Mutations in an antibody Fv modelled against a fibronectin type-III domain-containing protein

The target was a fibronectin type-III domain-containing protein from Acidobacteriota, with the sequence: MDELTPKQCEAIAQNHAIELRFTKPAGLTLEVWRREGDTTGWELIAATTRQRYVDRPTKPGQYYEYRTRAKKGEAVSDFSPSTVVYGK

The starting Fv, numbered sequentially along each chain, was: VH: DVQLQESGPSLVKPSQTLSLTCSVTGDSIEGFEGSWIRKFPGNRLEYMGYVDYDGKTFYNPSLKSRISITRDTSKNQYYLDLNSVTTEDTATYYCANEDLGYWGQGTLVTVSA VL: DIVLTQSPATLSVTPGNSVSLSCRASQSVDSYLHWYQQKSHESPRLLIKFVSQRLSGIPSRFSGSGSGTDFTLSINSVETEDFGMYFCQQHYTDLWTFGGGTKLEIK

All structures and binding effects described here are computed predictions, not experimental measurements.

What L:p.Asp30Gln/L:p.Tyr32Gln produced was far weaker predicted binding. In the first loop of the light chain (L:), L:Asp30 had lain near the like charge of target Glu31, while L:Tyr32 hydrogen-bonded to Glu31 and packed against it, Leu44 and Lys71 (unprefixed residues are the target's). The variant could not be placed reliably, so its contacts offered no explanation, and the starting Fv remained the working design.

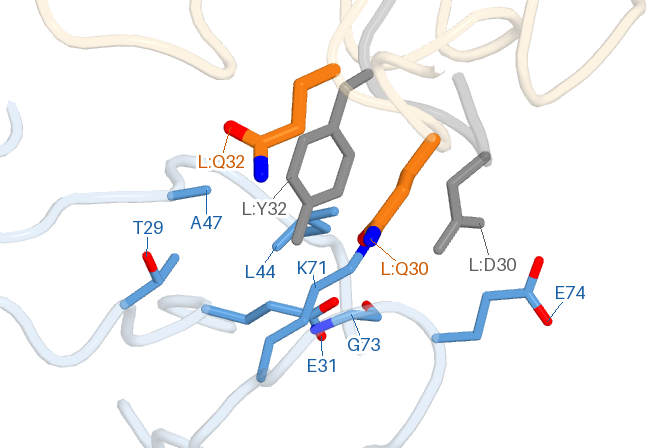
L:p.Asp30Gln/L:p.Tyr32Gln near target Glu31, Leu44 and Lys71, with old side chains gray, new ones orange and target residues blue. In every panel, a dashed line is a polar contact in that particular model; the description keeps to bonds found in a majority of the models.

For L:p.Gln53Tyr, the modelled interface bound about as before. In CDR-L2, glutamine had rested on Glu43 and hydrogen-bonded to the Leu44 backbone, whereas tyrosine lay against Glu43 and Ile45. Added packing may have offset the lost bond. The mutation was not kept.

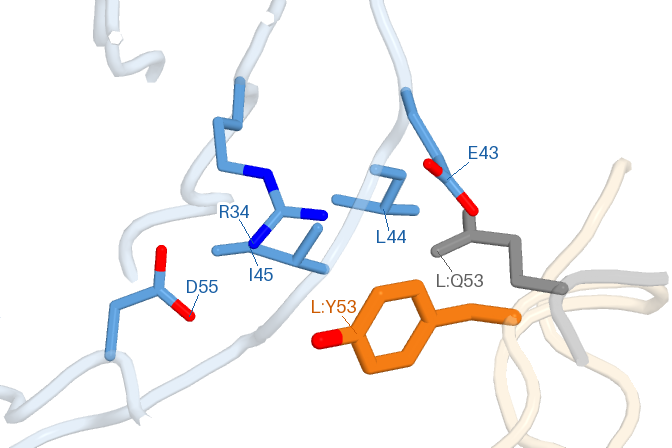
L:p.Gln53Tyr beside target Glu43, Leu44 and Ile45.

The heavy-chain (H:) variant H:p.Lys56Asn/H:p.Gly101Gln showed better predicted binding and became the working design. Neither residue at H:56 made lasting contact, and H:Gln101 in CDR-H3 only grazed Arg56 and Pro57. Elsewhere, H:Tyr50 gained a hydrogen bond to Arg50, H:Asp99 gained one to target Tyr53, and H:Tyr53 settled against Arg52. The benefit seemed indirect and could not be assigned to either mutation.

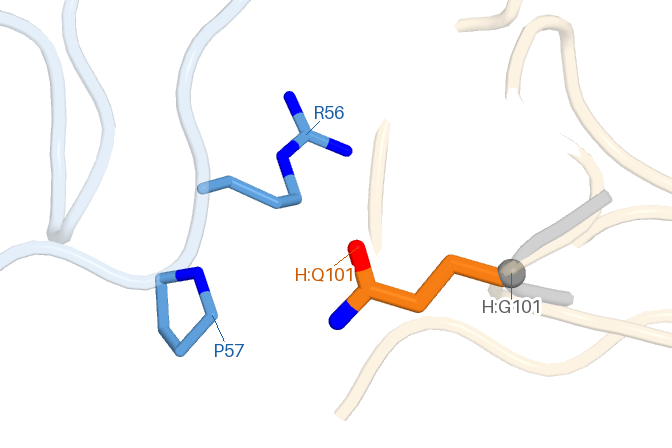
H:p.Gly101Gln beside target Arg56 and Pro57.

What H:p.Tyr50Gln/L:p.Lys49Val produced was weaker predicted binding, and the pair was dropped. H:Tyr50 in CDR-H2 had both packed against Arg50 and hydrogen-bonded to it; glutamine did neither, and H:Tyr53 lost a bond to the Arg52 backbone. Framework position L:49 made only glancing contact before and after, making the heavy-chain mutation the likelier cause.

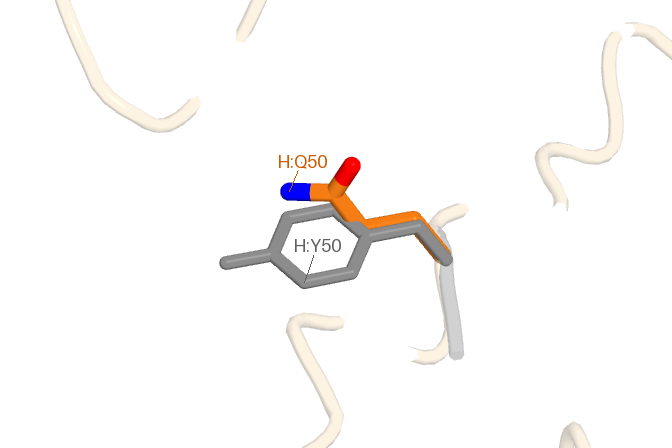
H:p.Tyr50Gln, with the old binder overlaid on the new pose and no target residue near enough to draw.

For H:p.Glu30Pro/L:p.Tyr32Ser, the interface was predicted to bind much the same. Proline in CDR-H1 gave up a backbone hydrogen bond to Arg52, and serine lost the tyrosine's hold on Glu31, Ala47 and Lys71. H:Asp27 traded its salt bridge with Arg56 for a hydrogen bond to His16, and H:Glu33 paired with Arg52, perhaps compensating for these and other losses. The working design stood.

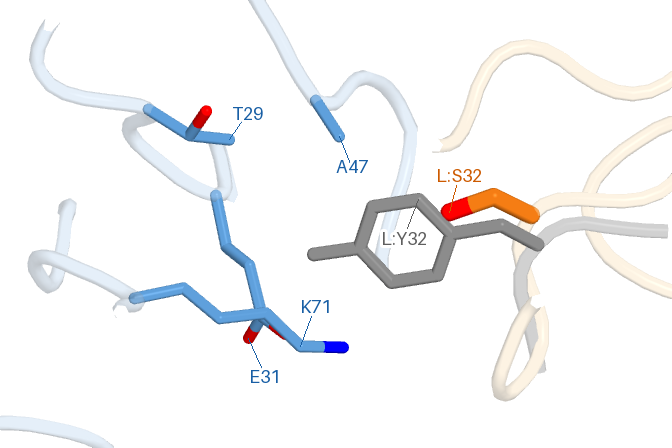
L:p.Tyr32Ser near target Glu31, Ala47 and Lys71.

The H:p.Glu30Asp variant showed essentially unchanged predicted binding and was set aside. The shorter acid only brushed Arg52, without the earlier backbone hydrogen bond, which suggested that this bond mattered little.

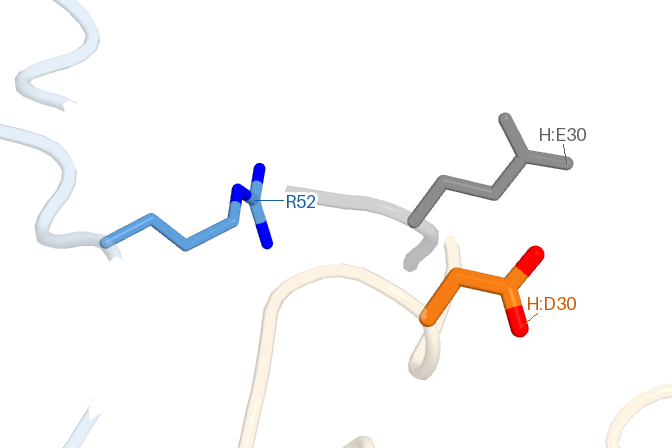
H:p.Glu30Asp beside target Arg52.

What L:p.Tyr32Gln produced alone was weaker predicted binding, so tyrosine stayed. Its ring had covered Ala47 and Lys71 while its hydroxyl could bond to Glu31, a combination that flexible glutamine would struggle to reproduce. The new pose was too uncertain to confirm this, and serine had been tolerated alongside another mutation, so the ring was not indispensable.

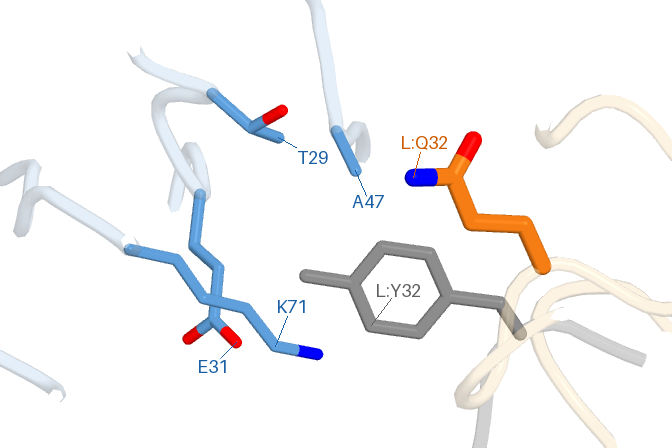
L:p.Tyr32Gln near target Glu31, Ala47 and Lys71.

For H:p.Tyr50Leu, the modelled interface bound no differently, and the mutation was not adopted. Leucine kept only slight contact with Arg50 and could not hydrogen-bond to it. Given the earlier glutamine result, hydrophobic bulk seemed more relevant here than the hydroxyl.

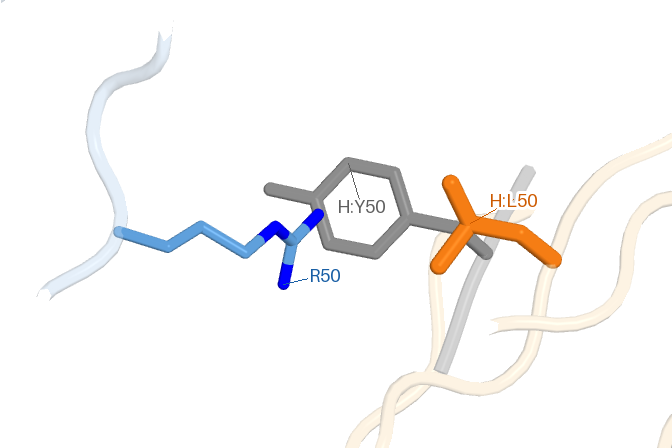
H:p.Tyr50Leu beside target Arg50.

The H:p.Gly31Leu variant showed better predicted binding and became the working design. Glycine in CDR-H1 had scarcely reached Arg52 and Val54. Leucine packed against the strand residues Gln14, Glu19 and Val54, and its backbone hydrogen-bonded to Arg56. It probably filled unused space, meeting valine and the aliphatic stems of the polar side chains. H:Asp54 also gained a salt bridge with Arg52, while H:Tyr53 exchanged its Arg52 backbone bond for packing on Val54.

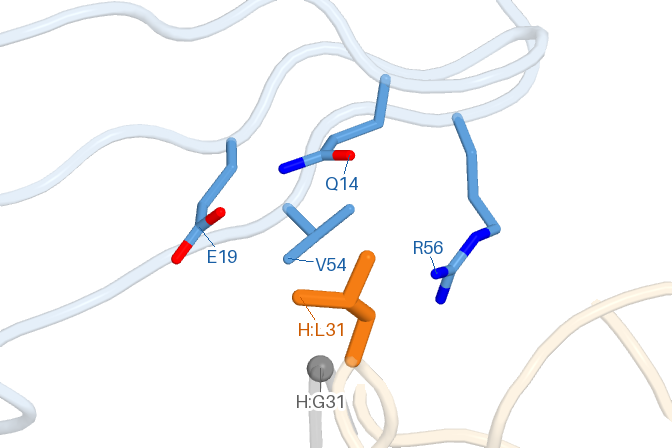
H:p.Gly31Leu among target Gln14, Glu19, Val54 and Arg56.

What L:p.His91Gln/L:p.Tyr92Glu produced was tighter predicted binding, and both CDR-L3 mutations were carried forward. Histidine had only skimmed Ala47, whereas glutamine hydrogen-bonded to its backbone. Tyrosine had made no lasting contact, whereas glutamate formed a salt bridge with Lys71. H:Tyr53 also recovered its bond to the Arg52 backbone. Both new residues suited their partners, but their contributions were not separated.

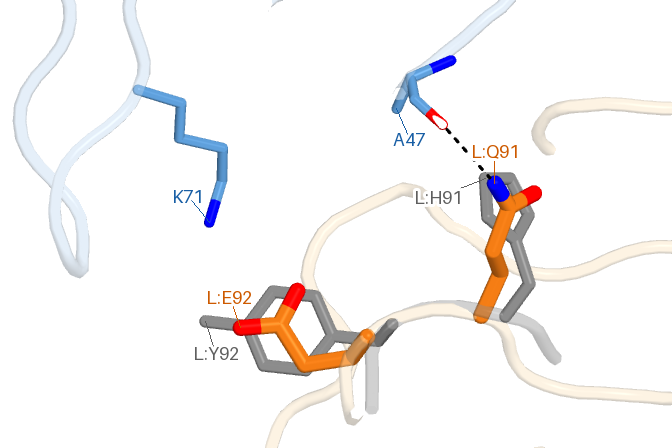
L:p.His91Gln/L:p.Tyr92Glu beside target Ala47 and Lys71.

For H:p.Phe32Met/H:p.Tyr53Trp, the interface was expected to bind about equally well. Methionine retained little of the phenylalanine's packing on Arg56. Tryptophan still lay against Arg50 and Arg52 and added Val54, but lacked the bond to the Arg52 backbone. Gains and losses may have cancelled, and neither mutation was kept.

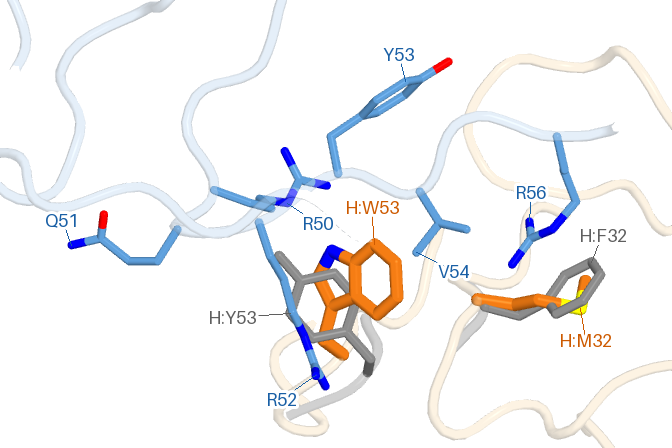
H:p.Phe32Met/H:p.Tyr53Trp near target Arg50, Arg52, Val54 and Arg56.

The H:p.Phe32Tyr/H:p.Tyr50Arg variant showed far poorer predicted binding and was discarded. The Fv shifted, moving the ring at H:32 from Arg56 to Arg50, and H:Asp27 and H:Leu31 lost their bonds to Arg56. The new H:Arg50 found no stable partner. Repulsion from target Arg50 was a plausible cause, though the added hydroxyl at H:32 could have contributed.

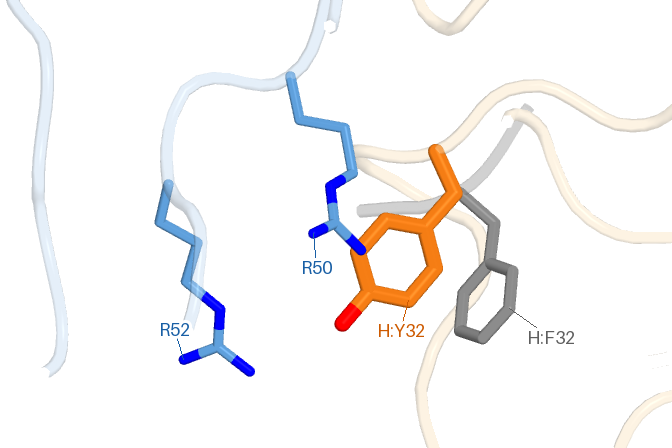
H:p.Phe32Tyr near target Arg50 and Arg52, with the old binder overlaid on the new pose.

What H:p.Phe32Ile produced was weaker predicted binding, and the working design was retained. Isoleucine packed on Arg56 as phenylalanine had, and H:Glu30 even gained a backbone bond to Arg52. The contacts did not account for the decline.

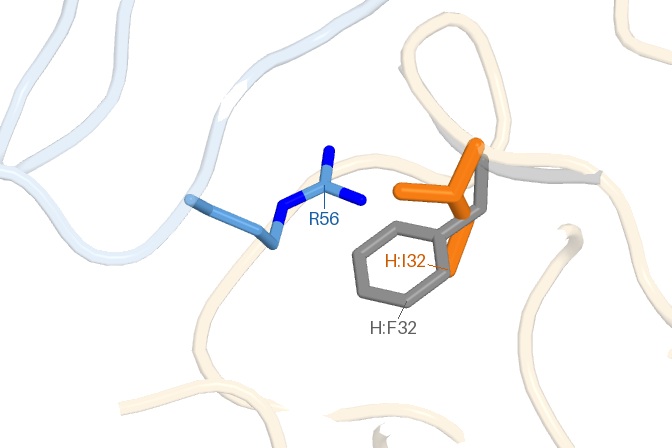
H:p.Phe32Ile beside target Arg56.

For H:p.Asp52Gly/H:p.Tyr53Ser, the modelled interface bound far worse, and the pair was dropped. Glycine removed a slight contact with Arg50. Serine merely brushed Arg52, where tyrosine had packed on both arginines and made a backbone bond, and H:Leu31 lost its bond to Arg56. Since tryptophan had been tolerated, losing the aromatic surface probably mattered, although glycine may also have loosened CDR-H2.

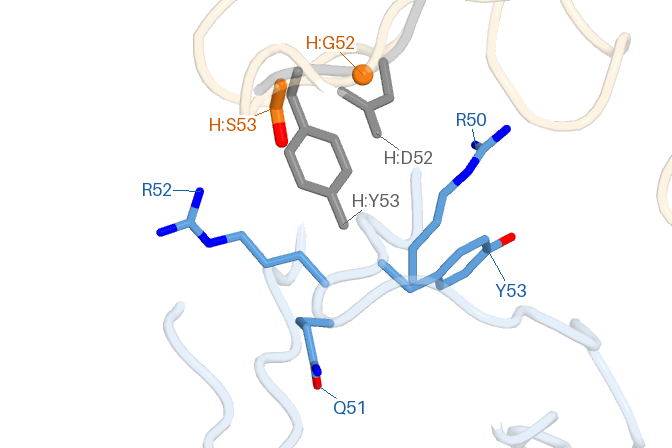
H:p.Asp52Gly/H:p.Tyr53Ser beside target Arg50, Gln51, Arg52 and Tyr53.

The H:p.Gln101Asp/L:p.Tyr32Glu variant showed much poorer predicted binding and was not kept. Aspartate lost the faint contact with Arg56 and Pro57. Glutamate formed a salt bridge with Lys71 but surrendered the tyrosine's packing and its bond to Glu31. L:Asp30 now lay near Glu74, and the bonds from L:Gln91 to Ala47 and H:Leu31 to Arg56 disappeared. One new ion pair apparently could not offset these losses in an already acidic neighbourhood.

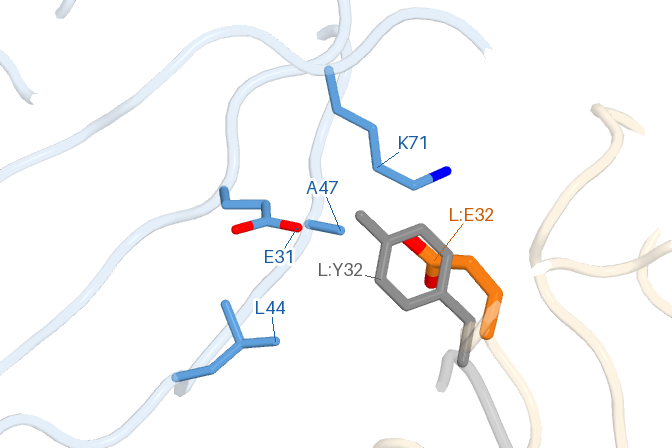
L:p.Tyr32Glu among target Glu31, Leu44, Ala47 and Lys71.

What H:p.Leu31Met/H:p.Tyr50Lys produced was weaker predicted binding, leaving the working design unchanged. Methionine kept Glu19 and Val54 but lost Gln14 and the backbone bond to Arg56. Lysine, like arginine before it, failed to engage target Arg50, which paired with H:Asp54 instead. Either a poorer fit at H:31 or the positive charge at H:50 could have been responsible.

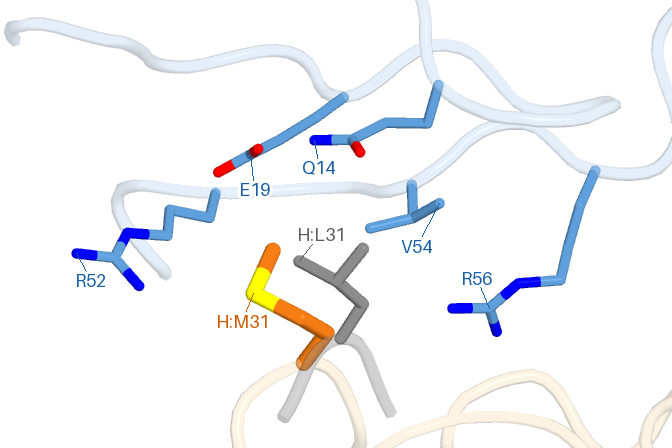
H:p.Leu31Met among target Gln14, Glu19, Val54 and Arg56.

For H:p.Phe32Ile/L:p.Trp96Leu, the interface was predicted to bind better, and both mutations were adopted. Isoleucine again packed on Arg56, and neither residue at L:96 in CDR-L3 made lasting target contact. H:Val2 gained packing on Arg56, H:Asp52 on Arg50 and H:Tyr53 on target Tyr53, while H:Tyr50 and H:Tyr53 lost their hydrogen bonds to Arg50 and Arg52. Because isoleucine alone had fared worse in the same background, L:p.Trp96Leu made the difference, perhaps by letting the loops settle differently. Whether it would help alone was untested.

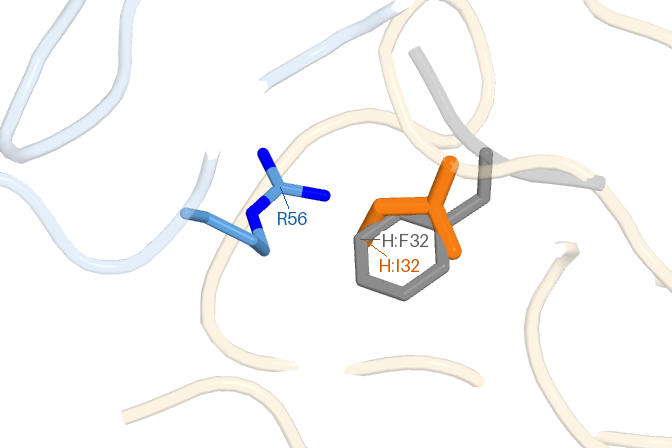
H:p.Phe32Ile beside target Arg56.

This last variant was the best overall, with a confidently modelled interface and far better predicted binding than the starting Fv. It carried H:p.Gly31Leu/H:p.Phe32Ile/H:p.Lys56Asn/H:p.Gly101Gln/L:p.His91Gln/L:p.Tyr92Glu/L:p.Trp96Leu, and its sequence was: VH: DVQLQESGPSLVKPSQTLSLTCSVTGDSIELIEGSWIRKFPGNRLEYMGYVDYDGNTFYNPSLKSRISITRDTSKNQYYLDLNSVTTEDTATYYCANEDLQYWGQGTLVTVSA VL: DIVLTQSPATLSVTPGNSVSLSCRASQSVDSYLHWYQQKSHESPRLLIKFVSQRLSGIPSRFSGSGSGTDFTLSINSVETEDFGMYFCQQQETDLLTFGGGTKLEIK

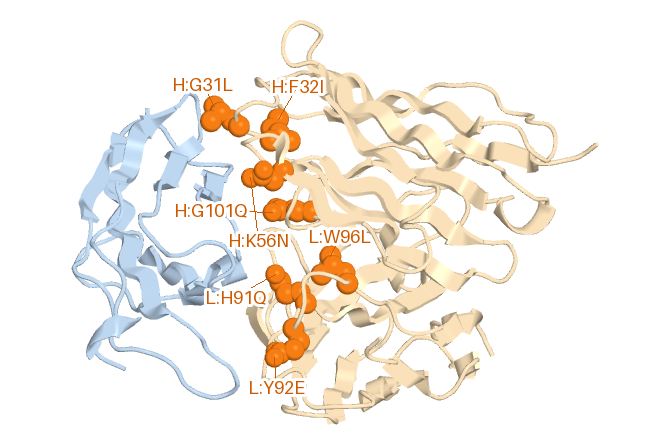
The final complex, with the target pale blue, the binder pale orange and side chains differing from the start as orange spheres.

The predictions favored meeting the target's three arginines with both acids and packing surfaces. In the final model, H:Glu33 and L:Asp94 paired with Arg50, H:Asp54 with Arg52 and H:Asp27 with Arg56. Around them, the preferred side chains were leucine at H:31 against Gln14, Glu19 and Val54, a large aromatic at H:53, and tyrosine or leucine at H:50. Isoleucine at H:32 was favored only with leucine at L:96.

On the light chain, the models favored tyrosine at L:32 between Glu31, Ala47 and Lys71, a hydrogen-bonding glutamine at L:91 for the Ala47 backbone, and an acid at L:92 for Lys71. L:Phe50 covered the strand from Leu44 to Ala47, though it was never varied. The predictions disfavored variants with glutamine or a positive charge at H:50, small residues at H:52 and H:53 together, or glutamine or glutamate at L:32.